# Refining a minibinder against a Burkholderia phasin domain

A lone cysteine sits at one end of a helical, largely hydrophobic site on a phasin domain-containing protein from Burkholderia. That protein was the target of a 92-residue minibinder. All structures and outcomes here were computed, not measured, and real binding may differ.

Target sequence: MMGFTPDQLVASSKTNTAAMLALTSQAFEGCEQVIQLNLQVARQALDDSRSYLTEALSCKSPEQAIAQQTKHLQSRAERALSYGGQLAAIASNTHVEWLKIVGSQYEYHSRSTPRF

Starting binder: DLIKQFKKLIKALKKQIDALGDLIEEKEEEGDDEDIEEARKIYKTIENEFNQAAAIAEDEDPKSFPFTKFALVAIFLLLILEMDKLVVKIFN

The predicted pose of the binder on its target:
């Protein structure tokens, strides 16, 4: 195996570095999306808590209070399921973007490999 | 803008915690009982944990890796769930 010329080694190094930076940048975007989702979820949870307190203050019977607690817990469960779906979507999109970057790197190297 | 959303959450959370403190004081004036004393303990835990987390948020470097921000939002979510327990104790 004769190996690569100096120019080919430099070009391959630059492409590998660019791919590493793109993969790192995509991971950072995924983290930011999760933080933004978590802040949105926390704000929704706080708004729900405020509504629950307001409804609790206006309950006139133990039966109404139990119904309001049950409704609030059901809302908590529904939001938790929605959160799981949204988190899975972020993870799936990050994975797809990584595959695009890896695919582009593979195509470049398969074209650039010398033939001796 | 994540920083702005984060600060707005802290302010909104403090307003809700203060409202619960006012409610406990109102219930104490109606009469002292064991359920209100237990609610007071839960409130103090929430208040102390919020103050500690908010202080950490004030010192956070905006440019650092967001691990601390993940942890702080998780703590705030746990506090919100603990506030549900407090409301149940006040009214049940």
């Amino acid at each position: 195996m004769m190996g690569f010329t100096p120019d080919q080694l430099v070009a391959s190094s630059k492409t590998n570095t660019a791919a590493m930076l793109a993969l790192t940048s995509q991971a950072f975007e995924g983290c930011e999306q999760v933080i933004q989702l978590n802040l949105q979820v926390a704000r929704q949870a706080l708004d729900d808590s405020r509504s629950y307190l307001t409804e609790a203050l206006s309950c006139k019977s133990p039966e109404q209070a139990i119904a309001q607690q049950t409704k609030h817990l059901q809302s908590r469960a529904e939001r938790a399921l929605s959160y799981g779906g949204q988190l899975a979507a972020i993870a799936s999109n990050t994975h797809v973007e990584w595959l695009k970057i890896v695919g582009s790197q593979y195509e470049y190297h398969s074209r650039s490999t010398p033939r001796f | 803008d994540l920083i702005k959303q984060f600060k707005k959450l802290i302010k909104a959370l403090k307003k809700q915690i203060d409202a619960l403190g006012d409610l406990i004081e109102e219930k104490e004036e109606e009469g002292d009982d064991e359920d209100i004393e237990e609610a007071r303990k839960i409130y103090k835990t929430i208040e102390n944990e919020f103050n500690q987390a908010a202080a950490i948020a004030e010192d956070e470097d905006p440019k650092s890796f967001p691990f601390t921000k993940f942890a702080l939002v998780a703590i705030f979510l746990l506090l919100i769930l603990e506030m549900d327990k407090l409301v149940v104790k006040i009214f049940n």

The binder met the site mainly through its first and third helices. Each mutant was built on and compared with the template, the best design up to that point.

## 1. Positions 12 and 13

Ala12Trp + Leu13Val was predicted to diminish binding sharply. In the first helix, Ala12 had grazed target Arg43, Leu46 and Arg50, while Leu13 had packed against Leu46. The mutant had no reliable pose, so neither the bulky tryptophan nor the shorter valine could be singled out. Both were dropped.

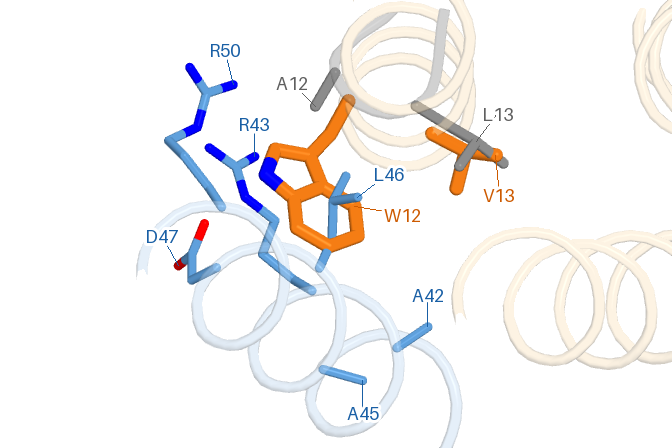
Ala12Trp + Leu13Val laid onto the template's pose near target Arg43, Leu46 and Arg50, with old side chains gray, new ones orange and target residues blue. These views use one predicted model apiece and draw its polar contacts as dashes; the text follows the consensus of the predictions, so the two can differ.

## 2. Position 16

With Gln16Ser, predicted binding was reduced. This first-helix glutamine had rested on target Leu46, whereas serine only brushed Leu46 and Arg50. Binder Asp84 gained a hydrogen bond to target Ser49, but apparently that did not offset the lost reach. Glutamine stayed.

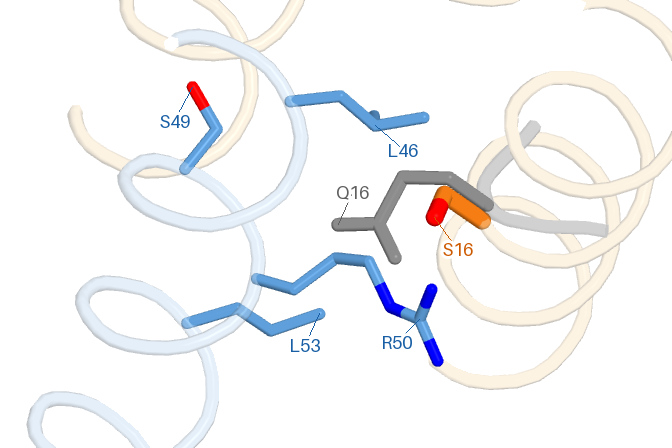
Gln16Ser with target Leu46 and Arg50.

## 3. Position 87

Val87Ile left predicted binding essentially unchanged. Both side chains packed from the third helix onto target Tyr52 and Leu53, so the extra carbon found no new partner. The template kept valine.

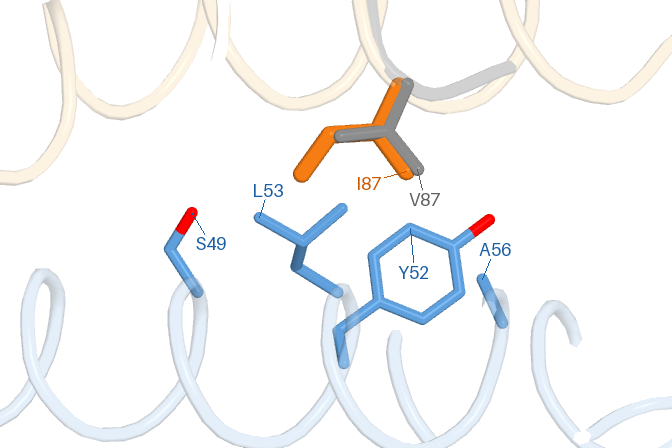
Val87Ile with target Tyr52 and Leu53.

## 4. Position 70

Phe70Leu made little difference to predicted binding. The third-helix phenylalanine had covered target Cys31, Val34 and Ile35, and leucine gave up only the cysteine. An aromatic ring seemed dispensable here, though the replacement was not adopted.

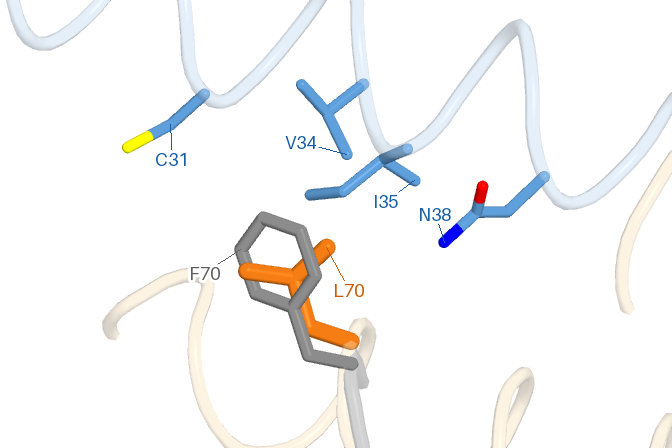
Phe70Leu with target Cys31, Val34 and Ile35.

## 5. Position 70

Under Phe70Trp, predicted binding was greatly reduced. Tryptophan kept the same partners as phenylalanine, but the binder's nearby loop lost its hold: Phe65 left target Phe28, and Pro66 left target Ile35. Since leucine had been tolerated, the larger ring may have crowded this end of the interface. It was discarded.

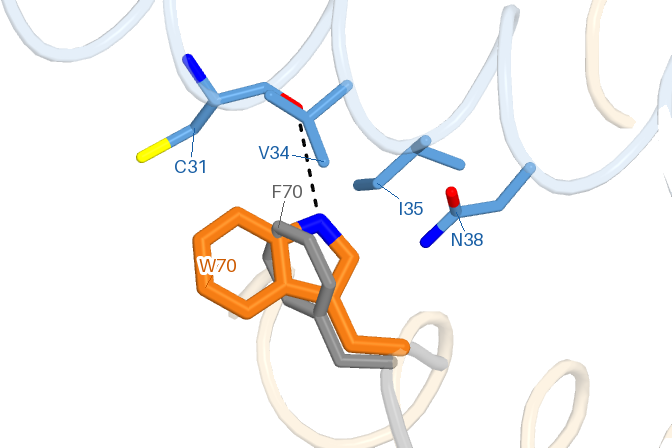
Phe70Trp with target Cys31, Val34 and Ile35.

## 6. Position 12

Ala12Thr was predicted to diminish binding severely. Alanine's light touch on target Arg43, Leu46 and Arg50 gave way to a complex that could not be modelled with confidence. The contacts offered no explanation for so large an effect, and alanine remained.

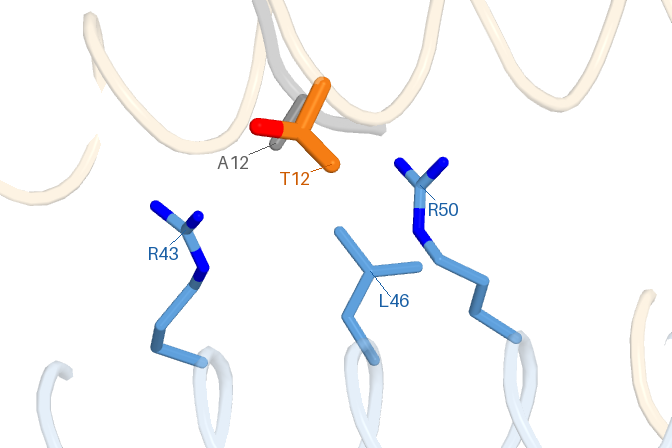
Ala12Thr laid onto the template's pose beside target Arg43, Leu46 and Arg50.

## 7. Position 5

Gln5Ile reduced predicted binding by a wide margin. The first-helix glutamine had lain loosely beside target Gln36 and Leu39. In the mutant the pose shifted, and isoleucine met target Val102, outside the original site. Binder Leu23, Pro66 and Phe91 lost their contacts with target Leu57, Ile35 and Leu53, respectively. A hydrophobic group at this edge may have encouraged a competing arrangement. The template stood.

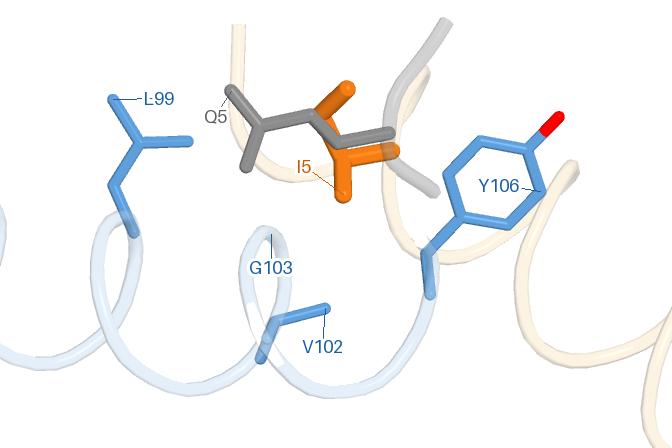
Gln5Ile near target Val102 and Tyr106, with the old binder laid onto the new pose.

## 8. Positions 12 and 80

Predicted binding was about the same with Ala12Lys + Ile80Val. Lysine placed a positive charge near target Arg50, normally an unfavorable pairing. In the third helix, valine kept isoleucine's contact with target Ala45 but no longer reached Leu46. Packing elsewhere was both gained and lost, so opposing effects may have cancelled. Neither replacement was kept.

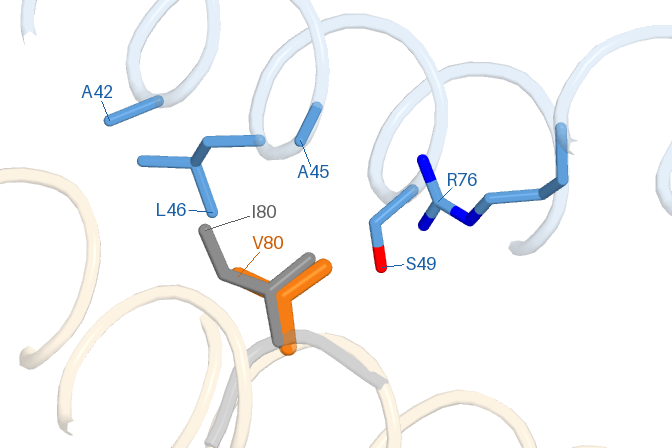
Ile80Val with target Ala45 and Leu46.

## 9. Position 12

Ala12Asp was predicted to boost binding. Where alanine had made only glancing contact, aspartate packed against target Arg43 and formed a salt bridge with it. This charge pairing probably drove the gain, which came even though binder Lys8 now lay near the same arginine and the binder's loop lost contact with target Phe28 and Ile35. The mutant became the template.

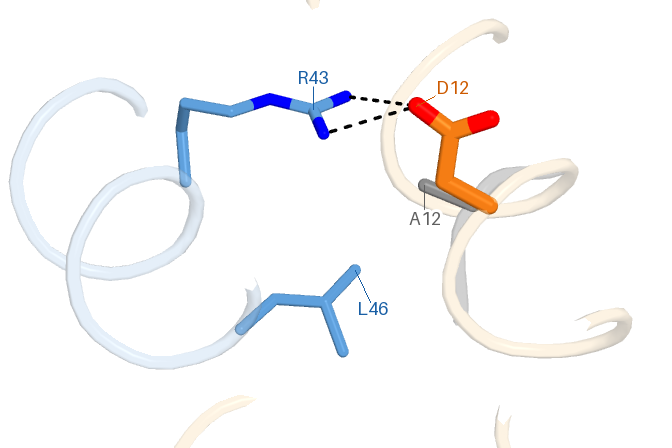
Ala12Asp with target Arg43 and Leu46.

## 10. Position 80

Ile80Leu diminished predicted binding. Leucine still touched target Ala45 and Leu46, but packing was lost between binder Asp12 and target Arg43, Leu13 and target Leu46, and Leu81 and target Arg76. Isoleucine and the previously tolerated valine both branch next to the backbone, suggesting that shape mattered here. Isoleucine was retained.

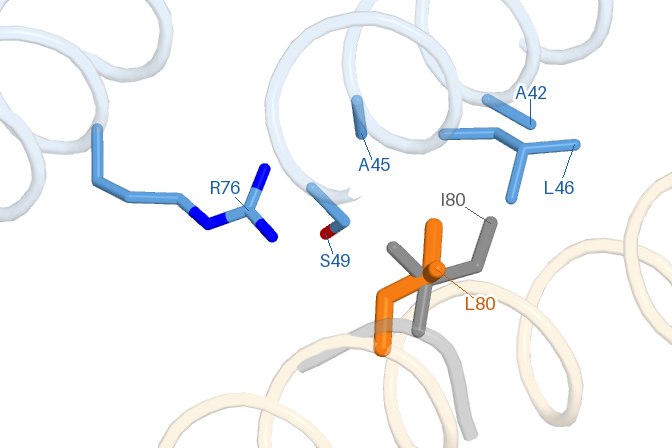
Ile80Leu with target Ala45 and Leu46.

## 11. Position 23

After Leu23Glu, predicted binding was virtually unchanged. Glutamate leaned on target Leu57 from the first helix, as leucine had. At this end of the site its carbon stem could presumably supply the contact while its charge faced water. The template was left alone.

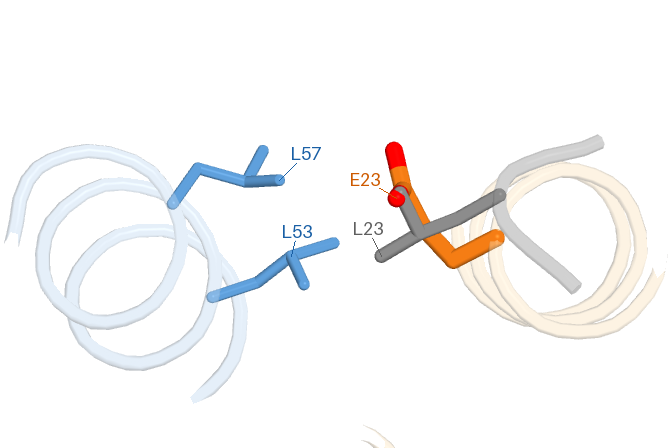
Leu23Glu with target Leu53 and Leu57.

## 12. Positions 9 and 73

Leu9Tyr + Val73Leu was predicted to diminish binding drastically. In the template, first-helix Leu9 packed on target Ala42 and Leu46, and third-helix Val73 on target Asn38 and Leu39. No dependable pose emerged for the mutant. Enlarging both side chains may have overfilled the interface, though either could have been responsible. The pair was set aside.

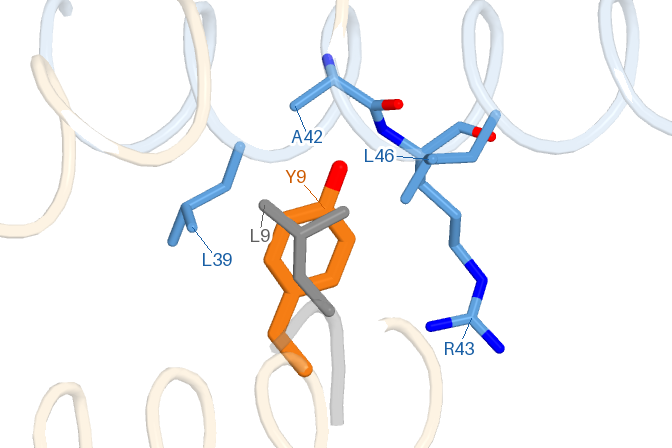
Leu9Tyr with target Ala42 and Leu46.

## 13. Positions 2 and 73

Leu2Ile + Val73Ser improved predicted binding. At the start of the first helix, isoleucine kept leucine's contact with target Gln36 and traded Leu39 for Ile35. Serine preserved valine's packing on target Asn38 and Leu39, and its hydroxyl added a hydrogen bond to the asparagine's amide.

Binder Gln5 also gained a hydrogen bond to target Gln36, although binder Leu13 and Gln16 lost some packing. The credit could not be divided between the replacements, and both entered the template.

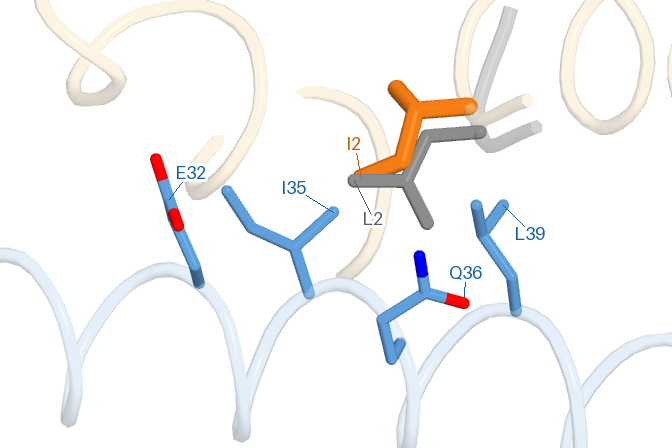
Leu2Ile with target Ile35, Gln36 and Leu39.

## 14. Positions 5 and 70

Gln5Glu + Phe70Leu had no appreciable effect on predicted binding. Glutamate surrendered glutamine's hydrogen bond to target Gln36 and merely skimmed Leu39 and Arg43. Leucine again missed target Cys31, while binder Leu13 regained target Leu46. The lost contacts seemed expendable in this combination, which was not carried forward.

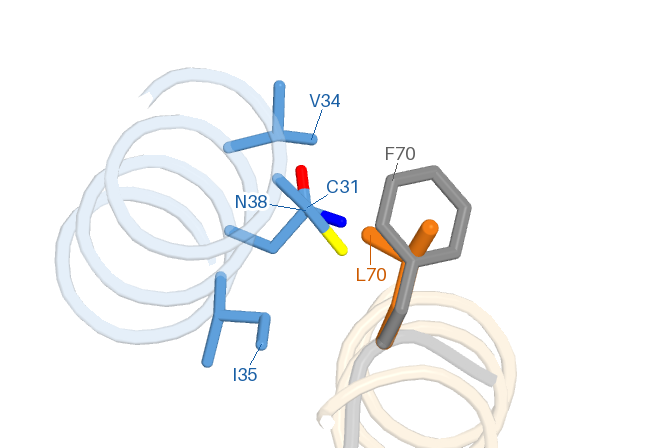
Phe70Leu with target Cys31, Val34 and Ile35.

## 15. Positions 23 and 84

Predicted binding was heavily reduced by Leu23Val + Asp84Met. Valine still reached target Leu57. Third-helix Asp84, however, had hydrogen-bonded to target His72 and formed a salt bridge with Arg76. Methionine could replace neither interaction and sat loosely by target Ser49 and Leu53 in a shifted pose. Because position 23 had tolerated glutamate, losing the aspartate was the likelier cause, though it was never tested alone. Both replacements were rejected.

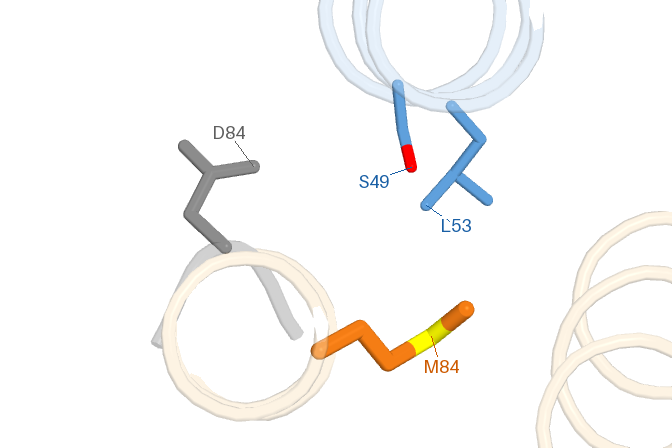
Asp84Met near target Ser49 and Leu53, with the old binder laid onto the new pose.

## 16. Position 74

Ala74Phe was predicted to boost binding. The third-helix alanine had hardly reached target Asn38, whereas phenylalanine packed against both Val34 and Asn38, apparently filling unused space. Binder Gln16 gained a hydrogen bond to target Ser49 and packing on Arg50, while binder Leu20 lost touch with target Leu53. The replacement was kept.

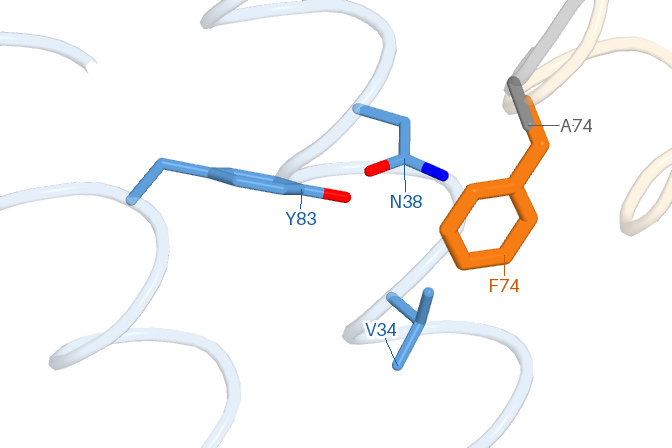
Ala74Phe with target Val34, Asn38 and Tyr83.

## What the target wants

The best design carried Leu2Ile + Ala12Asp + Val73Ser + Ala74Phe. Its interface was modelled with confidence, and its predicted binding was greatly improved over the start.

Final binder: DIIKQFKKLIKDLKKQIDALGDLIEEKEEEGDDEDIEEARKIYKTIENEFNQAAAIAEDEDPKSFPFTKFALSFIFLLLILEMDKLVVKIFN

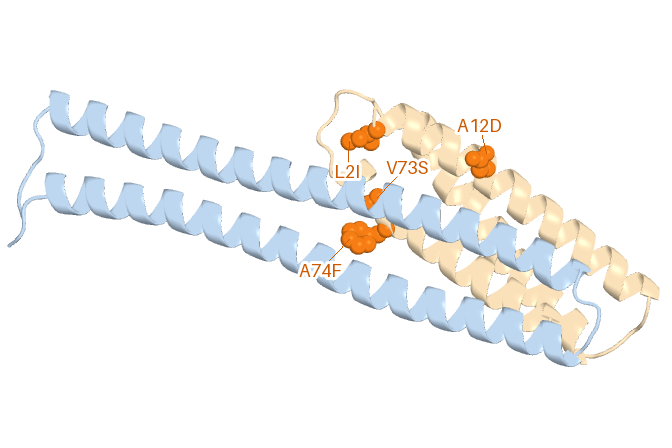
The final complex, with the target pale blue, the binder pale orange and side chains that differ from the start as orange spheres.

The predictions favored a hydrophobic strip along the binder. Phe70 and Phe74 covered the region around target Val34; Leu9, Leu13, Leu77 and Ile80 covered the middle, around target Ala42 and Leu46; and Val87 and Phe91 lay around target Leu53.

They also favored well-placed polar groups: binder Asp12 against target Arg43, Asp84 against target His72 and Arg76, and a long Gln16 reaching target Leu46 and Ser49. Binder Ser73 suited target Asn38, though it was only tested alongside Ile2.

Binder positions 23 and 87 accepted some variation, as did leucine at 70. The predictions argued against tryptophan at 70, leucine at 80, isoleucine at 5, threonine at 12 and serine at 16. Less certainly, since the evidence came from double mutants, they discouraged enlarging positions 9 and 73 together, pairing Trp12 with Val13, or removing the charge at 84.